Scientist: The target is alpha-D-ribose 1-methylphosphonate 5-triphosphate synthase subunit PhnG, from Actinomycetota: MPDTLTRERRCELLAAAGHEEIVTLAERLLADGVPRPTVVQAPEVGMVVLQVREPVEETRFYLGEVLVTECSVELDGVPGWCMRSGDDRIAALAGALLDAVAAAGLPALTDIDALCAAVAERQAAEEAAEWADIQATTVAFEELT

The starting minibinder is: RRVRERVRLPRDMLAVVRPIVRRFIANGDDGILSFLAALLGSDDGDASRAEVLAQVDRHDILDFPDNEVIIERF

Predicted complex (target, then binder):
């Protein structure tokens, strides 16, 4: 593991966290005295419009839309931001708070890192399962030819 | 009423959008996967879902010019 998570990686892991784990942590930190942030953008449900670019002609193609929830907060001048797939407003608010707390370097960073580590382990397990499927398919195809 | 707007995201926050979109493609129907396989020059009929997704990642075909994302808001 790198010595420190980048903000990009932390934001990604917070966005992938489950509802209960991210909300529970956020509520615990607030009960423990983490300051309440200013809400800059209240949780808002929308869709990201997916476009892809054909590599030869560079023509753009609409592929679909992904339902997301976005939230922005500010903690003593430090912005926190979260965008998650789905329509879970509370989880998006929790994610934005945790991003701001981590970026501000508050003591609760240790707990946020632990949550991110758990999410990363879950992602690694998913990736390993996908790789096993690729290997099994490849071996079967090669044996048939 | 739905409104489309271009939202400029800082580069470090754009990284959150890519995995969300990637998962949408991974869960897409066979038509989406066939279209992407053809777009990326893959051989017909042999591409698995996992192979298509790996090619999407390899070619980085998701288009976020100037770190902008088009968002449709409700």
């Amino acid at each position: 593991m790198p010595d420190t998570l980048t903000r990009e990686r932390r934001c990604e892991l917070l966005a992938a966290a489950g509802h209960e784990e991210i909300v529970t942590l956020a509520e615990r930190l607030l009960a423990d005295g983490v300051p309440r942030p200013t809400v800059v953008q209240a949780p808002e449900v929308g869709m990201v419009v997916l476009q892809v670019r054909e590599p030869v002609e560079e023509t753009r193609f609409y592929l679909g839309e992904v339902l997301v929830t976005e939230c922005s907060v500010e903690l003593d001048g430090v912005p926190g931001w979260c965008m998650r797939s789905g329509d879970d407003r509370i989880a998006a608010l929790a994610g934005a708070l945790l991003d701001a707390v981590a970026a501000a370097g508050l003591p609760a960073l240790t707990d946020i890192d632990a949550l991110c580590a758990a999410v990363a382990e879950r992602q690694a397990a998913e990736e390993a399962a996908e790789w096993a499927d690729i290997q099994a398919t490849t071996v079967a195809f090669e044996e048939l030819t | 009423r739905r409104v489309r707007e271009r939202v400029r995201l800082p580069r470090d926050m754009l990284a959150v959008v890519r995995p969300i979109v990637r998962r949408f493609i991974a869960n897409g129907d066979d038509g989406i996967l066939s279209f992407l396989a053809a777009l990326l020059g893959s051989d017909d009929g042999d591409a698995s879902r996992a192979e298509v997704l790996a090619q999407v990642d390899r070619h980085d075909i998701l288009d976020f010019p100037d770190n902008e994302v088009i968002i449709e808001r409700f």

Colleague: All structures and binding effects here are model predictions, and experiments might show something different.

Scientist: How does a binder with F35S and A50Q compare with the starting design?

Colleague: It is predicted to bind about equally well. In binder helix 2, serine gives up the phenylalanine's packing against target F61 and L63, and binder I25 also leaves that leucine. In helix 3, glutamine rests on target I134 as alanine does. The lost packing seems to cost little, and neither edit is kept.

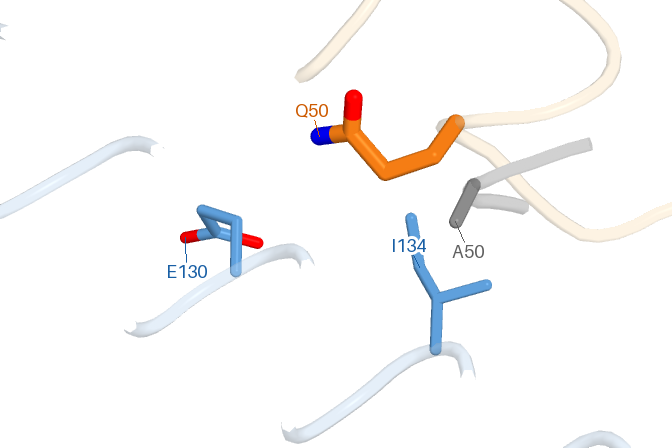
A50Q near target E130 and I134, with the old side chain gray, the new one orange and target residues blue. Throughout, dashed lines are the polar contacts of just the one model drawn; only those that persist from model to model count as bonds in the text.

Scientist: Is P65T neutral as far as binding goes?

Colleague: Yes, it is modelled as neutral. This binder loop position only grazes the target, at R60 with proline and at Q51 and V52 with threonine. Elsewhere, binder R18 gains a salt bridge to target E8, while binder I20 loses target M83 and R84. Such shifts may offset each other. The starting sequence remains the working design.

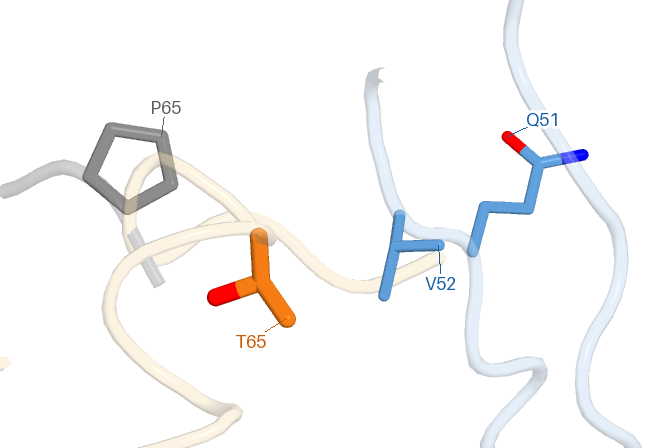
P65T beside target Q51 and V52, with the old binder laid onto the new pose.

Scientist: Should I expect M13R with A50R to boost binding?

Colleague: Yes, a large boost is predicted. In binder helix 1, R13 lies against target W81 as methionine does, while binder position 50 moves from target I134 to W131. Arginine's flat, positively charged end suits a tryptophan ring, which could help at either site, but this step cannot separate them. Both edits enter the working design.

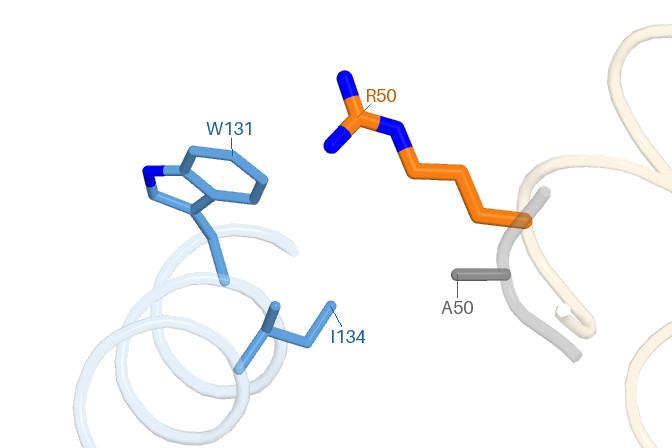
A50R with target W131 and I134.

Scientist: Is the I70W variant predicted to bind more strongly?

Colleague: No, it is predicted to bind more weakly. Either residue in binder strand 2 makes a backbone hydrogen bond with target V49 and packs against it, so the contacts don't explain the decline. Isoleucine's preference for strands may matter. I70 stays.

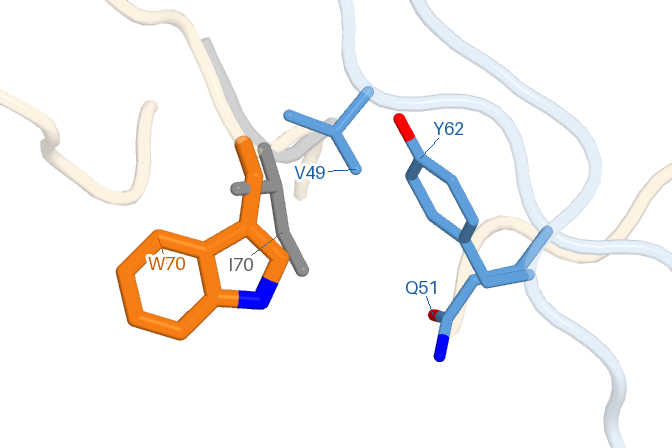
I70W among target V49, Q51 and Y62.

Scientist: Describe how the variant with F24K, R50M, I61F and P65E compares with the working design.

Colleague: Its computed binding is weaker. In binder helix 1, K24 keeps target V66 but loses L50, and binder M50 trades target W131 for I134. In the binder loop, F61 reaches beyond target V52 to R53 and P55, while binder L40 and H59 lose that proline. Binder E65 gains a salt bridge to target R60. Placing lysine on a hydrophobic patch may outweigh the gains, though no edit is isolated. All are dropped.

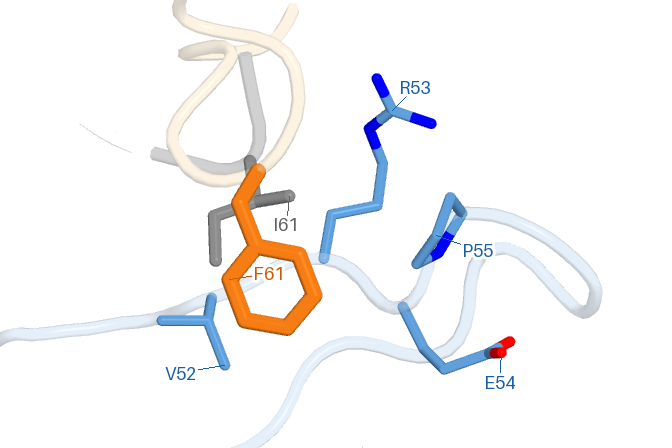
I61F alongside target V52, R53, E54 and P55.

Scientist: Is D12Y a neutral edit?

Colleague: No, it is predicted to be beneficial. Aspartate in binder helix 1 sits against target E8, an acid beside an acid. Tyrosine removes that charge and spreads across target R7, E8 and C11, and either effect plausibly helps. Binder I25 also regains target L63. Y12 is carried forward.

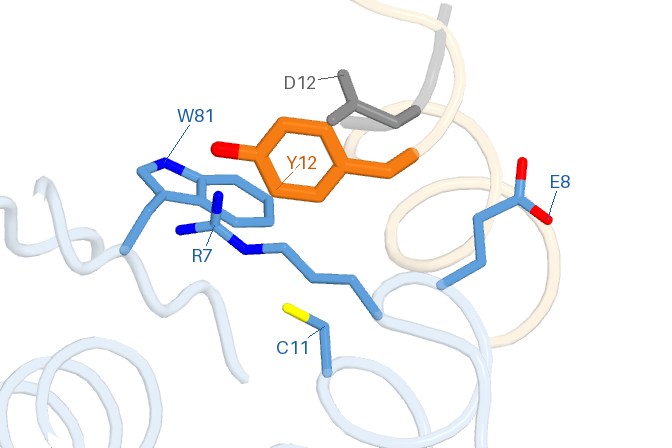
D12Y with target R7, E8, C11 and W81.

Scientist: Should I expect a boost from Y12K, R13W, L36I and H59A?

Colleague: No, expect a steep decline. The variant cannot be placed reliably on the target, so its contacts are unknown. The edits alter binder Y12 on target R7, E8 and C11, binder R13 on target W81, binder L36 on target L63, and binder H59 on target P55. Any could contribute, and none is kept.

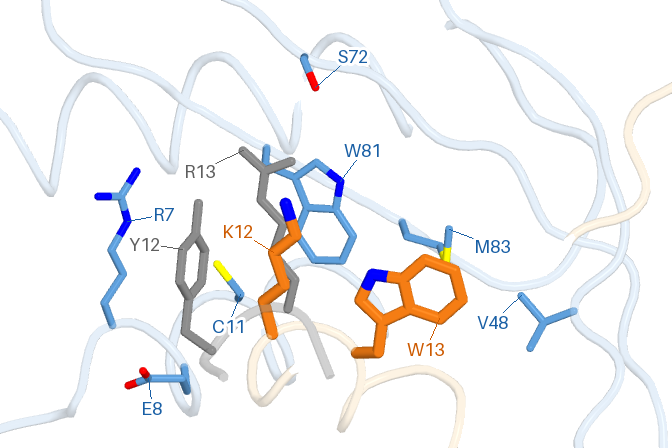
Y12K and R13W near target R7, E8, C11 and W81.

Scientist: Is the variant with R4K, I20Y, F24M and E72W predicted to bind more strongly?

Colleague: No, far more weakly, and its predicted placement is uncertain. In the working design, R4 in strand 1 pairs with target E65, and binder E72 bonds to the backbone of target M47. Binder I20 covers target M83 and R84, and binder F24 covers target L50 and V66. Changing the helix face and strands together may disturb too much. The working design stands.

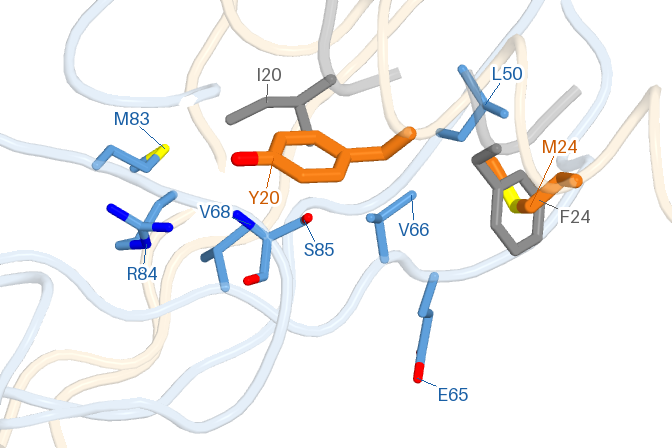
I20Y and F24M near target L50, V66, M83 and R84, with the variant laid onto the earlier design's pose.

Scientist: How does binding compare after A37R, H59K, D60N and I61V?

Colleague: It is modelled as tighter. At the end of binder helix 3, K59 keeps histidine's contact with target P55 and adds a backbone hydrogen bond to target R53. Binder N60 and V61 preserve their hydrogen bonds to that arginine, and the smaller valine still touches target V52, though it no longer packs against R53. Binder R37, like the alanine, has no lasting target contact. The added bond may explain the gain, but the edits are judged, and kept, as a group.

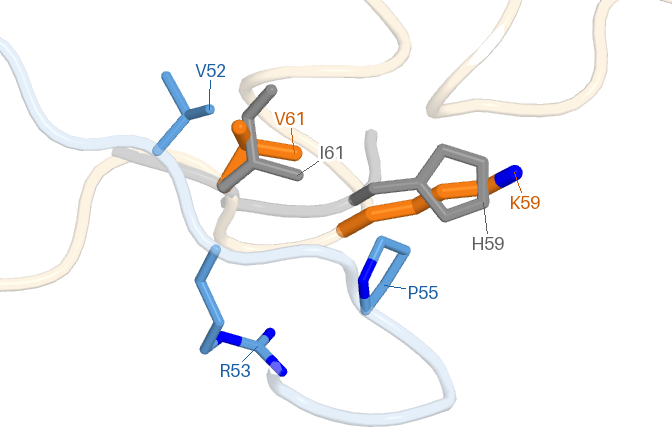
I61V and H59K beside target V52, R53 and P55.

Scientist: Are A15H, I20W, V61Y and I70Y neutral together?

Colleague: No, they are predicted to be very detrimental. Binder H15 still meets target E8, but binder W20 leaves target R84 and spans V48, V66, V68, M83 and S85. Binder Y61 loses the backbone bond to target R53, and binder Y70 moves its packing from target V49 to Q51. The whole binder shifts, and its R2 and R4 lose their salt bridges to target E65. The added bulk probably prevents proper seating, so these edits are discarded.

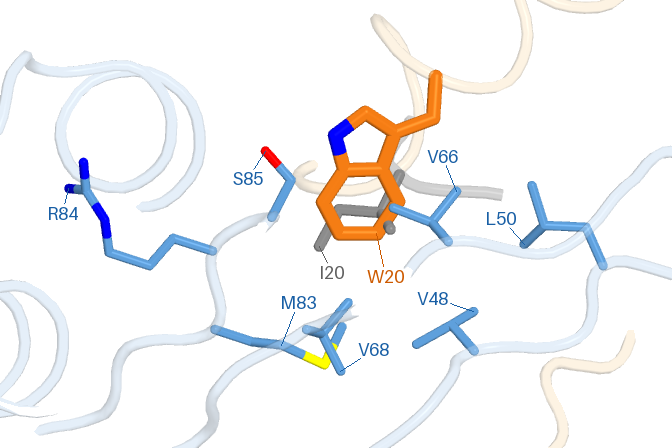
I20W among target V48, V66, V68, M83 and S85.

Scientist: Should I expect R13Y, V16Y, F35V and E72N to improve binding?

Colleague: No, expect a large drop, with no dependable model of the complex. Binder V16 nestles among target C11, W81 and M83, where tyrosine may not fit. But the step also removes the binder's positive charge beside target W81, trims its ring from target F61 and L63, and alters the strand residue bonded to target M47. The cause stays open, and nothing is retained.

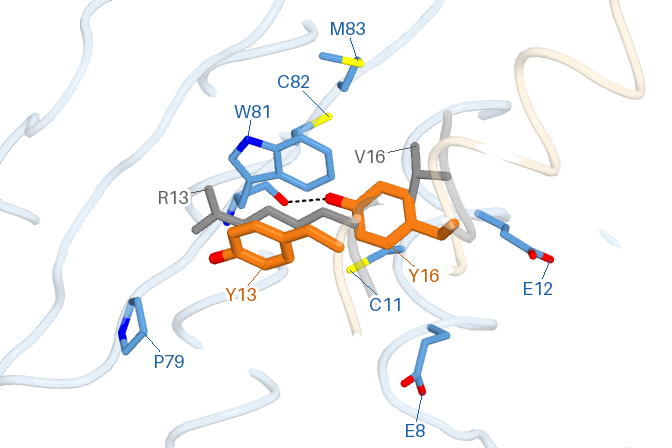
V16Y and R13Y near target C11, E12, W81 and M83.

Scientist: Is the R13K and R50A variant predicted to bind more strongly?

Colleague: No, predicted binding is comparable. Binder K13 stays on target W81, while binder A50 loses target W131 and keeps I134. This suggests that the earlier large gain owes more to a positive side chain at 13 than to arginine at 50, although neither is changed alone. The working design keeps both arginines.

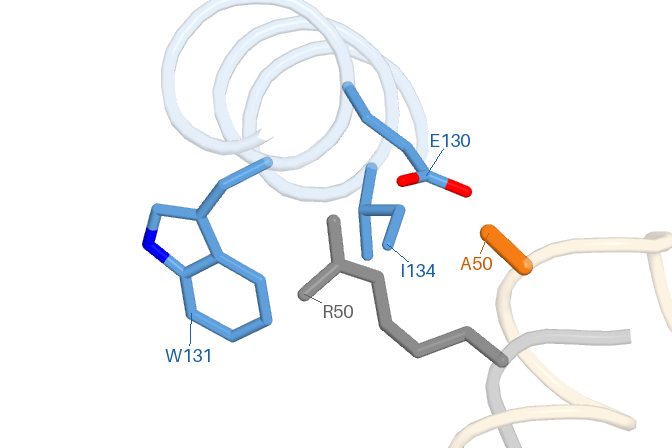
R50A with target E130, W131 and I134.

Scientist: Describe how the variant with R11P, R13N, L36S and F74I binds.

Colleague: Far more weakly than the working design, by prediction, and without a trustworthy placement. Binder R11 only brushes target E8, but proline could disrupt helix 1. Binder N13 and S36 shorten the side chains facing target W81 and L63. The binder's terminal F74 lies across target V45, G46, M47 and L67, which isoleucine may cover less well. These possibilities cannot be separated, and all the edits are left behind.

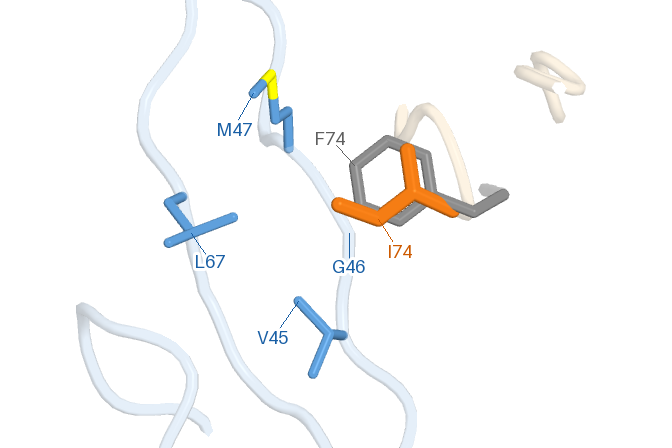
F74I by target V45, G46, M47 and L67.

Scientist: Is F24Y neutral for binding?

Colleague: Yes, it is computed to be neutral. Either ring sits against target L50 and V66, so the hydroxyl seems tolerated without adding anything. The binder keeps F24.

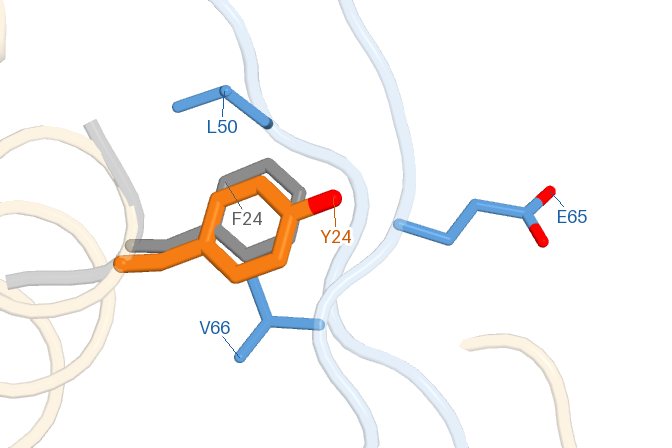
F24Y with target L50, E65 and V66.

Scientist: Should I expect R2P with A15I to boost binding?

Colleague: No, expect a decline. Proline near the binder's N-terminus removes a salt bridge to target E65. Binder I15 touches target E8 as alanine does, while neighbouring binder V16 loses target M83. The missing charge pair or extra bulk on helix 1 could be responsible. Neither edit stays.

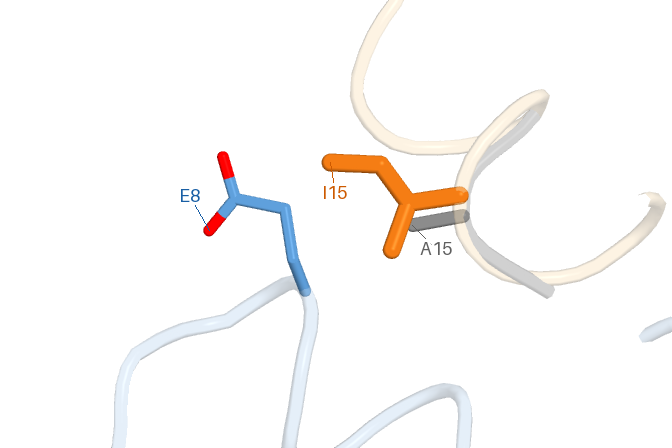
A15I beside target E8.

Scientist: Is the D63K and E72W variant predicted to bind more strongly?

Colleague: No, the prediction is much weaker binding. D63 in the binder loop forms salt bridges with target R53 and R60, whereas lysine, probably repelled, makes no stable contact. In strand 2, binder W72 removes a like charge near target E65 and touches target V49, but loses the backbone bond to target M47. Binder R4 also loses target E65. Either edit could be costly, and both are set aside.

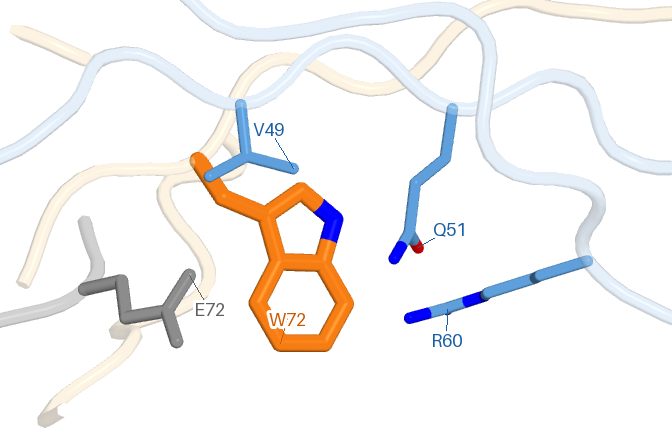
E72W near target V49, Q51 and R60, with the old binder laid onto the new pose.

Scientist: How does the P19A and V21L variant compare with the working design?

Colleague: It is predicted to bind more tightly. In binder helix 1, V21 reaches only target L50, whereas leucine also reaches target V48 and V66. Binder A19 gives up proline's contact with target E12, which binder V16 picks up while losing target M83. Binder R23 gains a salt bridge to target E126. Fuller hydrophobic packing and a more regular helix without proline are both plausible reasons. Both edits are kept.

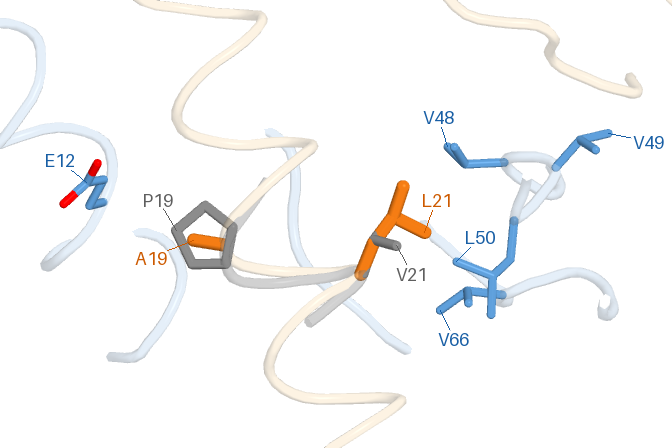
V21L and P19A with target E12, V48, L50 and V66.

Scientist: Which design comes out best overall?

Colleague: The one carrying D12Y, M13R, P19A, V21L, A37R, A50R, H59K, D60N and I61V, which has a confidently modelled interface and far better predicted binding than the start: RRVRERVRLPRYRLAVVRAILRRFIANGDDGILSFLRALLGSDDGDASRREVLAQVDRKNVLDFPDNEVIIERF

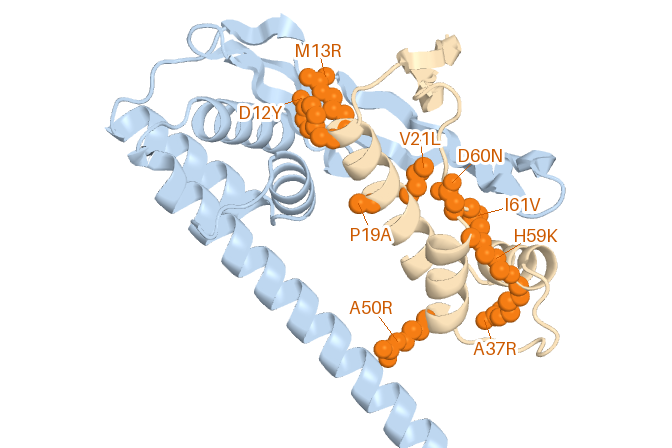
The whole final complex, with the target pale blue, the binder pale orange and side chains that differ from the start as orange spheres.

Scientist: What does this target want from a binder?

Colleague: On binder helix 1, the predictions favor tyrosine at 12 against target R7, E8 and C11, and apparently a long positive side chain at 13 against target W81. They favor aliphatic residues at binder 16, 20 and 21, with phenylalanine or tyrosine at 24, covering the target's hydrophobic surface around V48, L50, V66, W81 and M83.

Along the target strand, the favored designs keep backbone hydrogen bonds from binder 59 to 61 to target R53, from binder I70 to target V49, and from binder E72 to target M47. They also match charges, with binder D63 facing target R53 and R60, and binder R2 and R4 facing target E65. Binder positions 35, 50 and 65 seem more forgiving.

The predictions disfavor tryptophan at binder 70. Less certainly, because the edits come in groups, they argue against large rings at 16, 20, 61 and 72, lysine at 24 or 63, and proline at 2 or within helix 1. Extra side-chain contact seems worthwhile only while the backbone pairing and charge matching survive.